The target is a nuclear transport factor 2 family protein from Flavobacteriaceae.

Target sequence: MNPKKVLAKKYFIAFHNGNINEVHSYLTEDCMVQYGIEKPIKAREFFKQTAVMISTLKFETRNFYTSPNSNKVLVDFSYTTPNTEKDTSKTIDAIDIISFDRNNKIKNITVIPNQ

Starting minibinder sequence: GYTAEQVLDPVSFLFRAQHGNIERTVDLVLGFLKGLRVETLREALAEETDPQKREVIRRLIARVEERARQ

Co-folded model of the target and the binder:
């Protein structure tokens, strides 16, 4: 099995379980996250800012795609927002493009929501 | 919506993952990026230099335009 695929799966499990210290163990110190068209920010800031919101989401992971000689893994998934007084629950399809450095640490995560 | 780079990156990755299969790449991109707009695809096409990846993008444009007529 491609080691980057295994690491991407472990990252997603840790992320879904809210195990933030474990999440950071898979990342480079300077890892960047870009959500949609927003400006990339450091992963530590992204997860700090979004931890509560992420804990309210339900995630479904469908597939992990790898390519030979690529430092990337593409993840096909969805997330479902909770019902609130103001907003009806929505399921949003998205992909992550997870980029690894040469030490198999995640250096970049680009989240492309299908909205 | 999407930026042009958010189209180019998955196109490039999936084209390689599909071993240069244009049609399979088009199908996967459409499945993943359902809200693609022709404007964004034309921007991506303007930036892409590889002839086969350009063909992927041209077919994406055709698919999006066909969908809009239905």
């Amino acid at each position: 099995m491609n080691p980057k695929k295994v690491l991407a799966k472990k990252y997603f499990i840790a992320f879904h379980n809210g195990n933030i210290n474990e999440v950071h163990s898979y990342l480079t110190e300077d890892c960047m996250v870009q959500y949609g068209i927003e400006k990339p920010i450091k992963a530590r800031e992204f997860f700090k800012q979004t931890a509560v919101m992420i804990s309210t989401l339900k995630f479904e992971t469908r597939n992990f795609y790898t390519s030979p000689n690529s430092n990337k893994v593409l993840v096909d998934f969805s997330y479902t927002t909770p019902n609130t007084e103001k907003d009806t629950s929505k399921t949003i399809d998205a992909i992550d493009i997870i980029s690894f450095d040469r030490n198999n640490k995640i250096k970049n995560i680009t989240v492309i929501p299908n909205q | 919506g999407y930026t042009a780079e958010q189209v180019l990156d998955p196109v490039s990755f999936l084209f390689r993952a599909q071993h240069g299969n244009i049609e399979r790449t088009v199908d996967l991109v459409l499945g993943f990026l359902k809200g693609l707009r022709v404007e964004t695809l034309r921007e991506a096409l303007a930036e892409e230099t590889d002839p086969q990846k350009r063909e992927v993008i041209r077919r994406l444009i055709a698919r999006v335009e066909e969908r809009a007529r239905q």

Every structure and outcome that follows is a computer prediction, with no laboratory measurement behind it.

The first step makes the change F13W in the binder's first helix, where F13 rests against target residues Y65, T66, S67, K72, V73 and L74. Binding after F13W is predicted to be weaker. The variant has no reliable placement on the target, so its contacts cannot be read. Tryptophan's double ring may be too large for this site.

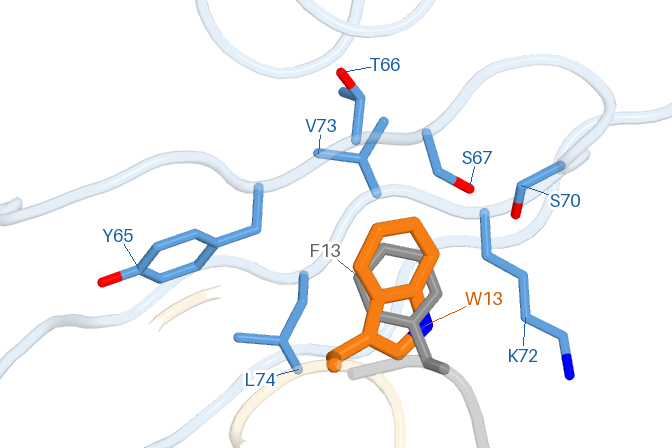
F13W beside target Y65, K72, L74 and their neighbours, with the old side chain in gray, the new one in orange and the target's residues in blue. Throughout, dashed lines are the polar contacts of just the one model drawn; the text goes by what most predictions agree on, which may be fewer bonds.

The next step, F13N, replaces the same ring, which spans the target from Y65 to L74, with a small amide. Relative to the starting design, F13N makes the predicted interaction weaker. The binding pose is again uncertain. A short, neutral side chain probably gives up the ring's packing and supplies little in return.

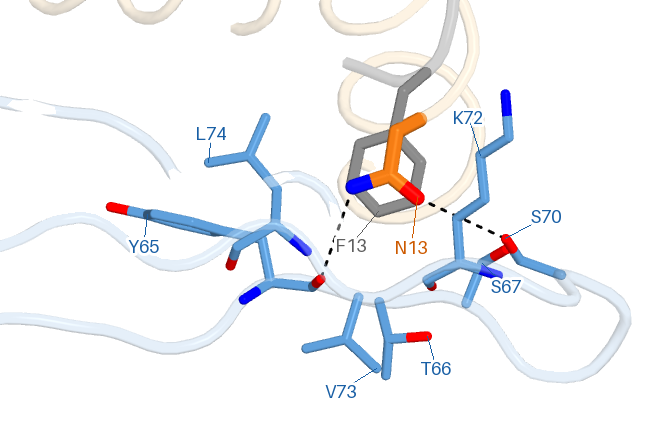
F13N with target residues including Y65, S70, K72 and L74.

R16E reverses a charge on the first helix, where binder R16 only grazes the target loop from S67 to S70. Predicted binding improves, and this variant becomes the current lead. E16 merely brushes target S67, but binder F13 now also meets target S70, and binder L14 meets target Y65. Exchanging a long, positive side chain for a shorter acid may let the helix settle better beside this loop and the nearby target K72.

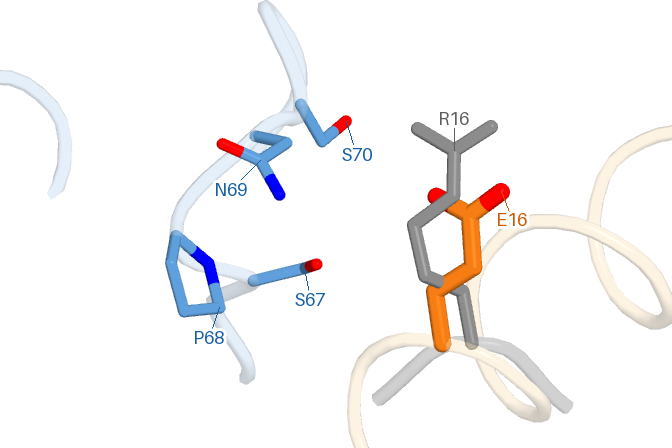
R16E next to target S67, P68, N69 and S70.

The following step pairs A17K with L33E. Binder A17, in the first helix, lies lightly against target T66 and S67, while L33, in the loop after the second helix, skims target I112 and N114. Binding after the pair is predicted to be much weaker. No dependable pose emerges. Either new charge could be poorly accommodated at the rim of the interface, and their effects cannot be separated.

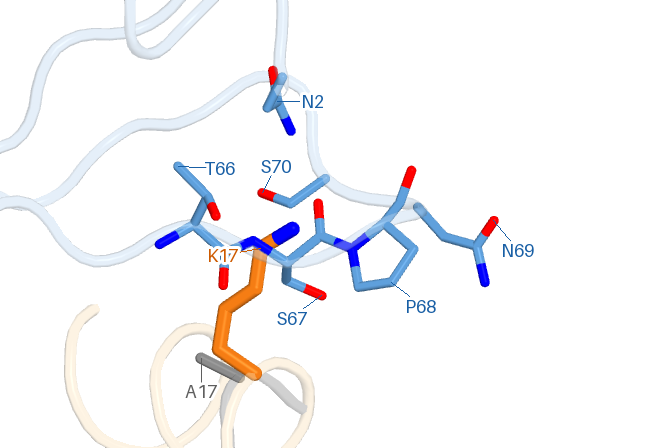
A17K, laid onto the earlier design's pose, near target T66, S67, P68 and N69.

K34H alters a binder loop residue that lies against target N114 and hydrogen bonds to it through the backbone. Compared with the current lead, K34H weakens the modelled interaction. Histidine keeps both contacts and even adds a hydrogen bond to N114, so the contacts do not account for the decline.

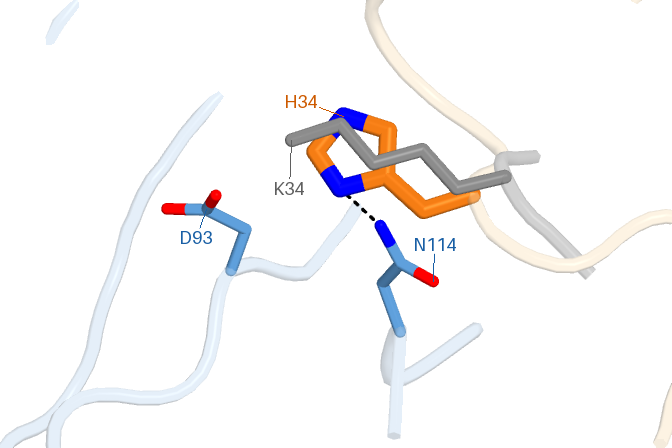
K34H with target D93 and N114.

In the second helix, L28F enlarges a binder leucine that presses on target Y65. The computed verdict is that binding worsens. F28 hardly reaches Y65, and binder F13 loses touch with target V73. The rigid ring probably cannot take up the leucine's position, and may disturb the neighbouring packing as well.

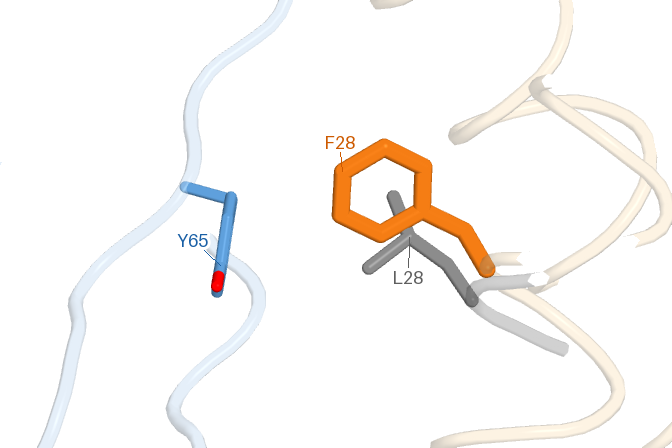
L28F beside target Y65.

A17N and K34L are then made together, at the binder alanine bordering target T66 and S67 and the lysine contacting target N114. Binding after the two changes is predicted to be about the same, and neither is kept. N17 meets target Y65 and hydrogen bonds to the backbone of target T66, while binder L14 loses Y65. L34 retains both contacts with N114. The gains and losses may simply cancel.

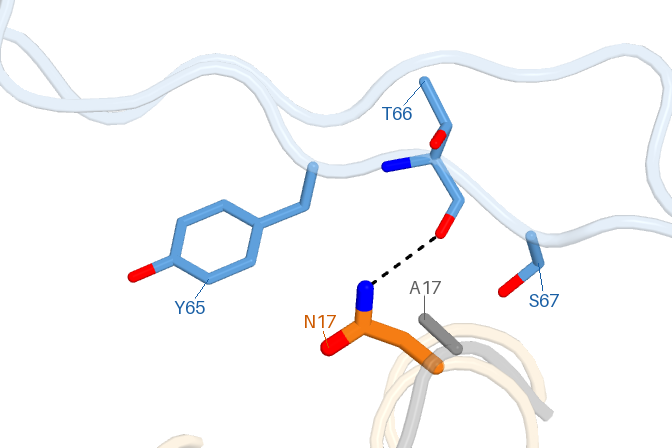
A17N with target Y65, T66 and S67.

Another step combines F32Y with K34I. Binder F32, in the second helix, sits on target Y65, L74, D76 and I95, and K34 adjoins target N114. Relative to the current lead, the pair makes the predicted interaction weaker. The complex can no longer be modelled with confidence. The added hydroxyl might crowd a largely nonpolar site, or the branched isoleucine might strain the loop, but neither change is tested alone.

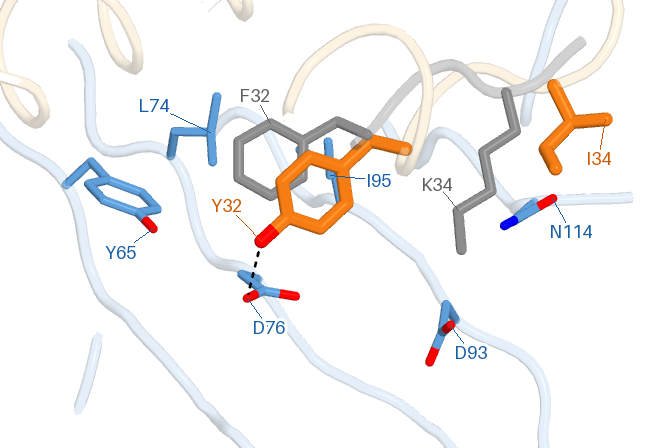
F32Y and K34I among target Y65, L74, D76, D93, I95 and N114.

L33R puts a long, basic side chain in place of the binder loop leucine that skims target I112 and N114. Predicted binding worsens. Yet R33 packs against I112, binder Y2 gains a hydrogen bond to the backbone of target P113, and the backbone of binder F32 gains one to N114. These additions leave the result unexplained, and show that a busier interface need not be a more favorable one.

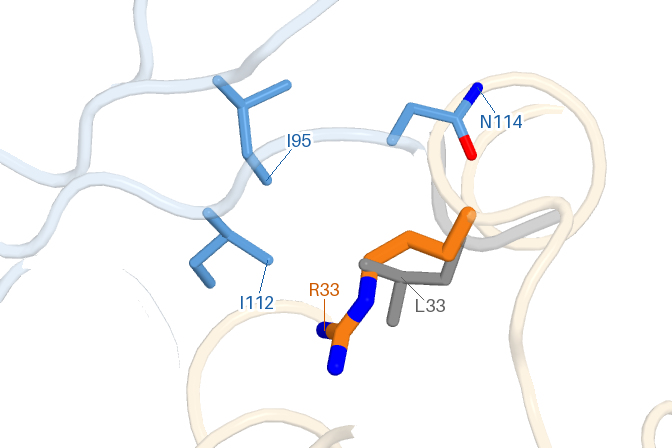
L33R near target I95, I112 and N114.

F13Y adds a hydroxyl to the binder ring that, in the current lead, contacts target Y65, T66, S70, K72, V73 and L74. Binding after F13Y is expected to be weaker. As with tryptophan, the model finds no convincing pose, which suggests that the site has little room for a ring larger than phenylalanine's.

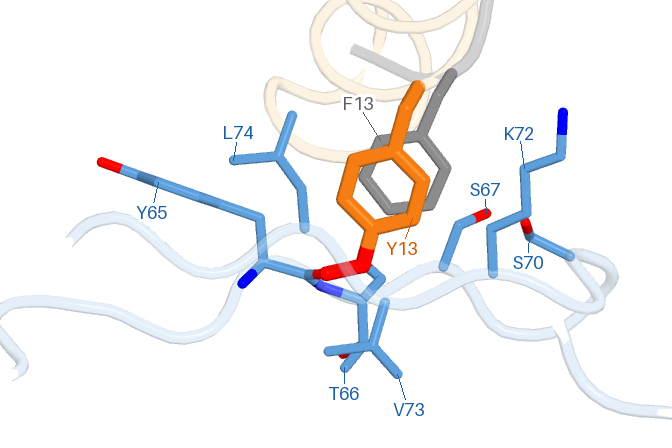
F13Y with target residues including Y65, T66, K72 and L74.

E16L exchanges the binder glutamate that brushes target S67 for a hydrophobic residue. Against the current lead, E16L weakens the predicted interaction. Leucine makes the same faint contact, so packing does not distinguish them. Since glutamate outperforms both arginine and leucine, the negative charge itself probably suits this polar edge of the target.

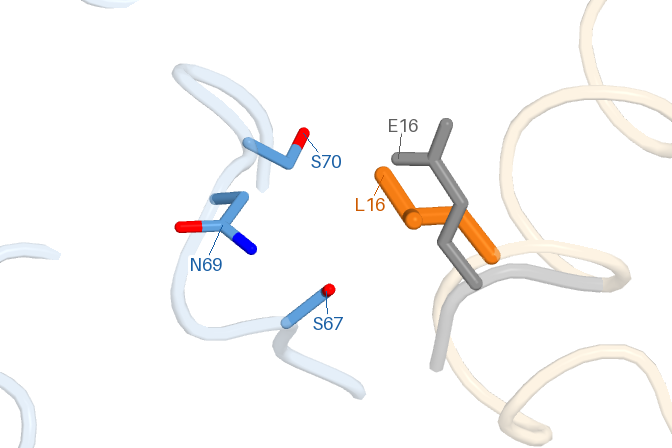
E16L next to target S67, N69 and S70.

A17E places an acid one position along, where binder A17 lies lightly against target T66 and S67. Computed binding holds roughly steady, and the change is not carried forward. E17 reaches target Y65, while binder F13 loses target V73. As with asparagine at this position, a new contact with Y65 comes with a loss nearby, which may offset it.

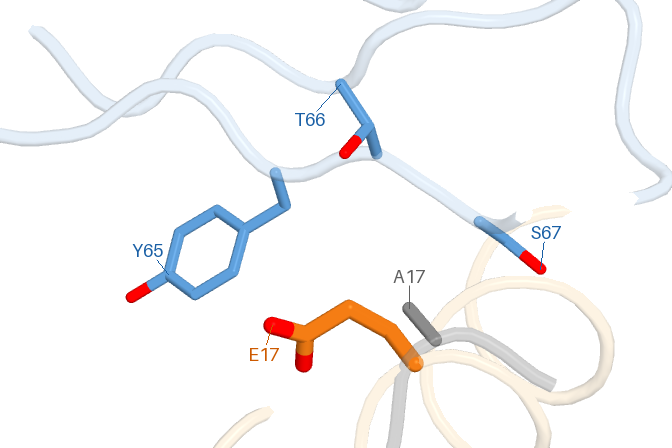
A17E with target Y65, T66 and S67.

L33W and K34L together change the binder loop where L33 skims target I112 and N114 and K34 holds N114. Binding after the pair is predicted to be weaker. W33 packs against I112, L34 keeps only the backbone hydrogen bond to N114, and binder Y2 gains one to the backbone of target P113. However, binder Q6 loses I112 and binder F32 loses target L74. The bulky tryptophan may displace its neighbours, although a contribution from K34L cannot be excluded.

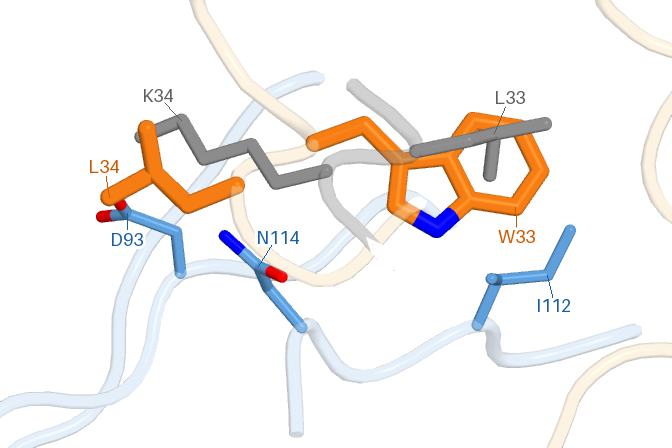
L33W and K34L near target D93, I112 and N114.

The next step joins Q6E to K34R. Binder Q6, in the first helix, hydrogen bonds to the backbone of target G36 and leans on target I112, while K34 contacts target N114. Relative to the current lead, the pair makes the modelled interaction much weaker. No trustworthy pose remains. If Q6 donates its hydrogen bond to a backbone carbonyl, a charged glutamate could not do likewise, but the arginine may also be responsible.

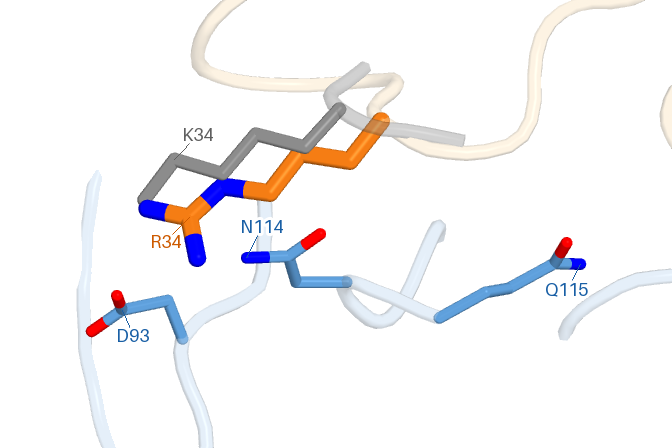
K34R with target D93, N114 and Q115.

F13E substitutes an acid for the binder ring lying across target Y65, T66, S70, K72, V73 and L74. Predicted binding improves greatly, and this variant becomes the current lead. E13 hydrogen bonds to target S70 and lies along K72. Binder A17 gains target Y65, although binder F32 loses L74. Glutamate is longer than asparagine and more flexible than the rings, and its charge may complement K72, even though no salt bridge between them appears. The site evidently does not require an aromatic residue.

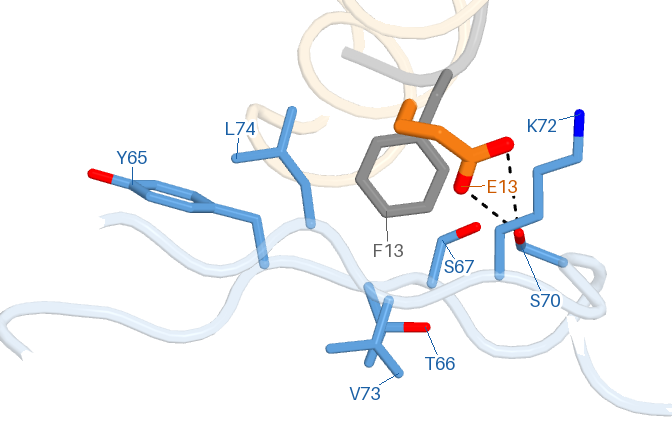
F13E with target residues including Y65, S70, K72 and L74.

L14M changes the adjacent binder leucine, which rests on target Y65 and L74. Binding after L14M is predicted to be much weaker. Methionine keeps L74 but loses Y65. Binder E13 also loses its packing on target K72, and the backbone of binder G31 its hydrogen bond to target N114, while binder E16 moves against target S67. Leucine's branched shape probably bridges Y65 and L74 in a way that an unbranched chain does not.

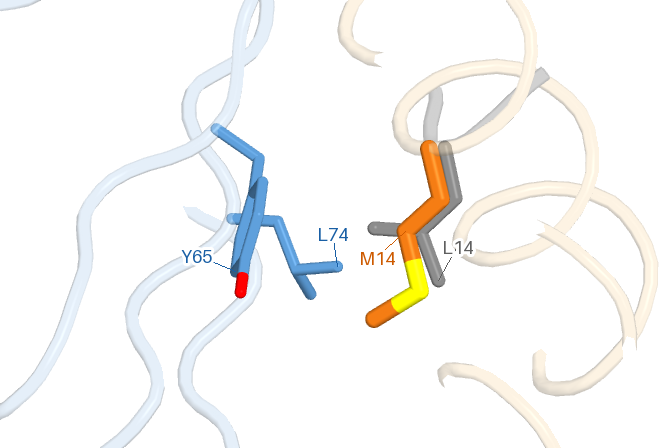
L14M beside target Y65 and L74.

S12A removes a hydroxyl from a first-helix binder residue that has no persistent contact with the target. Compared with the current lead, S12A makes the predicted interaction much weaker. A12 likewise stays clear of the target. Elsewhere, binder K34 gains a salt bridge with target D93, and binder G31 loses its backbone hydrogen bond to target N114. Direct contacts cannot explain so large an effect, and the serine may instead help maintain the binder's own shape.

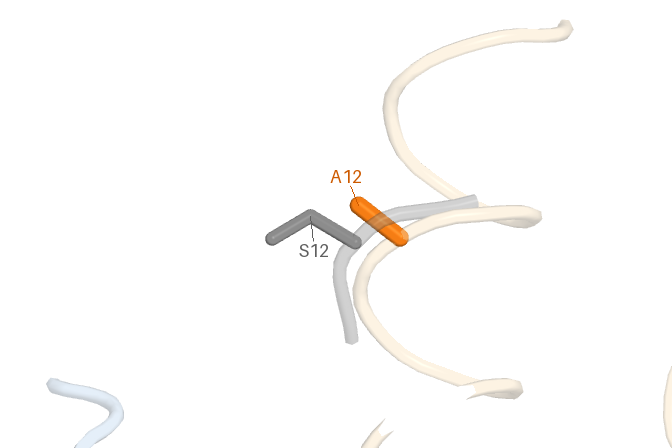
S12A, with no target residue close enough to be drawn.

E13I and A17S are made together in the first helix. Binder E13 hydrogen bonds to target S70 and lies along K72, and A17 rests on target Y65. Computed binding improves, and both changes enter the current lead. I13 packs against target Y65, K72, L74 and I97, S17 only grazes target Y65, T66 and S67, and binder E16 gains a hydrogen bond to S67. A compact, branched side chain plausibly fits the nonpolar strand surface well, though the gain belongs to the pair and cannot be assigned to isoleucine alone.

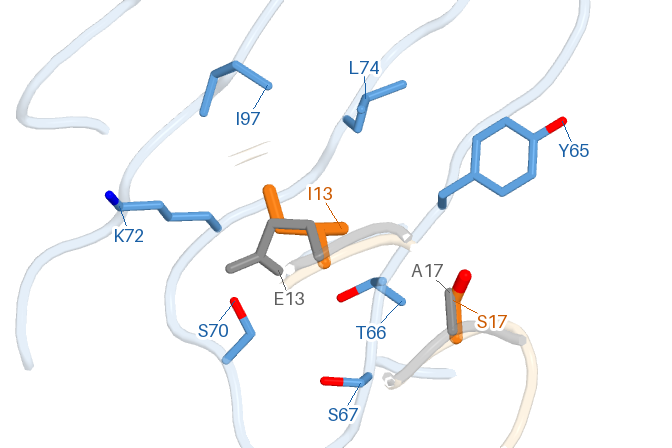
E13I and A17S with target residues including Y65, S67, K72, L74 and I97.

L14A is next combined with F32H. Both original binder residues rest on target Y65 and L74, and F32 also covers target D76 and I95. Binding after the pair is predicted to be much weaker. A14 makes no lasting contact, and H32 keeps only D76 and I95 while adding a backbone hydrogen bond to target N114. Binder L28 and L33 pick up target Y65 and I112 respectively, but binder I13 loses target I97. Withdrawing two hydrophobic side chains from Y65 and L74 is the likely cause, with the share of each unknown.

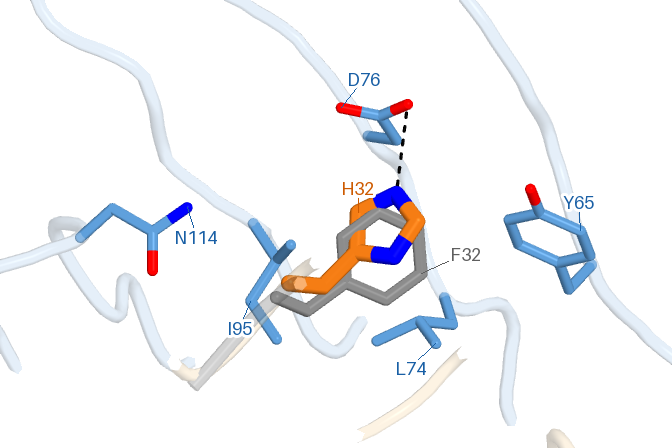
F32H among target Y65, L74, D76, I95 and N114.

The best design overall carries F13I, R16E and A17S. It is predicted to bind far better than the starting design, and its interface is modelled with confidence.

Final minibinder sequence: GYTAEQVLDPVSILFESQHGNIERTVDLVLGFLKGLRVETLREALAEETDPQKREVIRRLIARVEERARQ

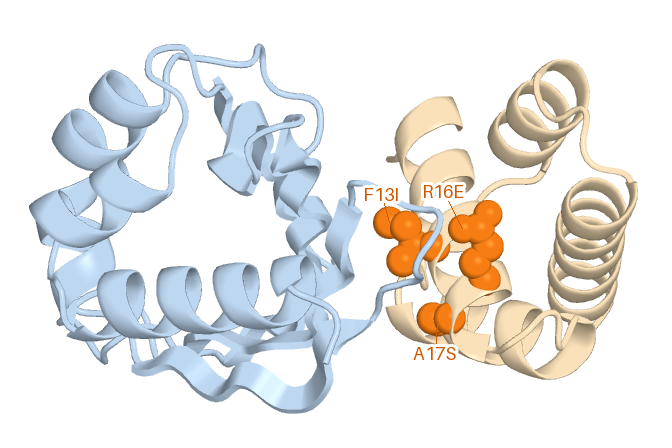
The whole final complex, with the target in pale blue, the binder in pale orange and the side chains that differ from the start as orange spheres.

The predictions favor a binder that covers the target's strand residues Y65, L74, I95 and I97 with closely fitting hydrophobic side chains. Binder positions 13, 14 and 32 form this core, with P10 also resting on target L74. Leucine is preferred at 14, where even methionine is costly, and phenylalanine is best retained at 32, although its replacements appear only in pairs. Position 13 does best with isoleucine, accompanied by S17. Glutamate offers a polar alternative directed at target S70 and K72, whereas tryptophan, tyrosine and asparagine are disfavored.

Around this core, the predictions favor acids near the target's S67 loop and K72: binder E16 hydrogen bonds to the serine, and binder D9 forms a salt bridge with the lysine. On the other flank, binder Y2 and Q6 cover target I112, Q6 bonds to the backbone of target G36, and the backbones of binder G31 and K34 hold target N114. Position 17 tolerates several polar side chains, and S12 is worth keeping despite its lack of contacts. The modelled results argue against arginine or leucine at 16, phenylalanine at 28, larger residues at 33 and histidine at 34, and against choosing any change merely because it adds contacts.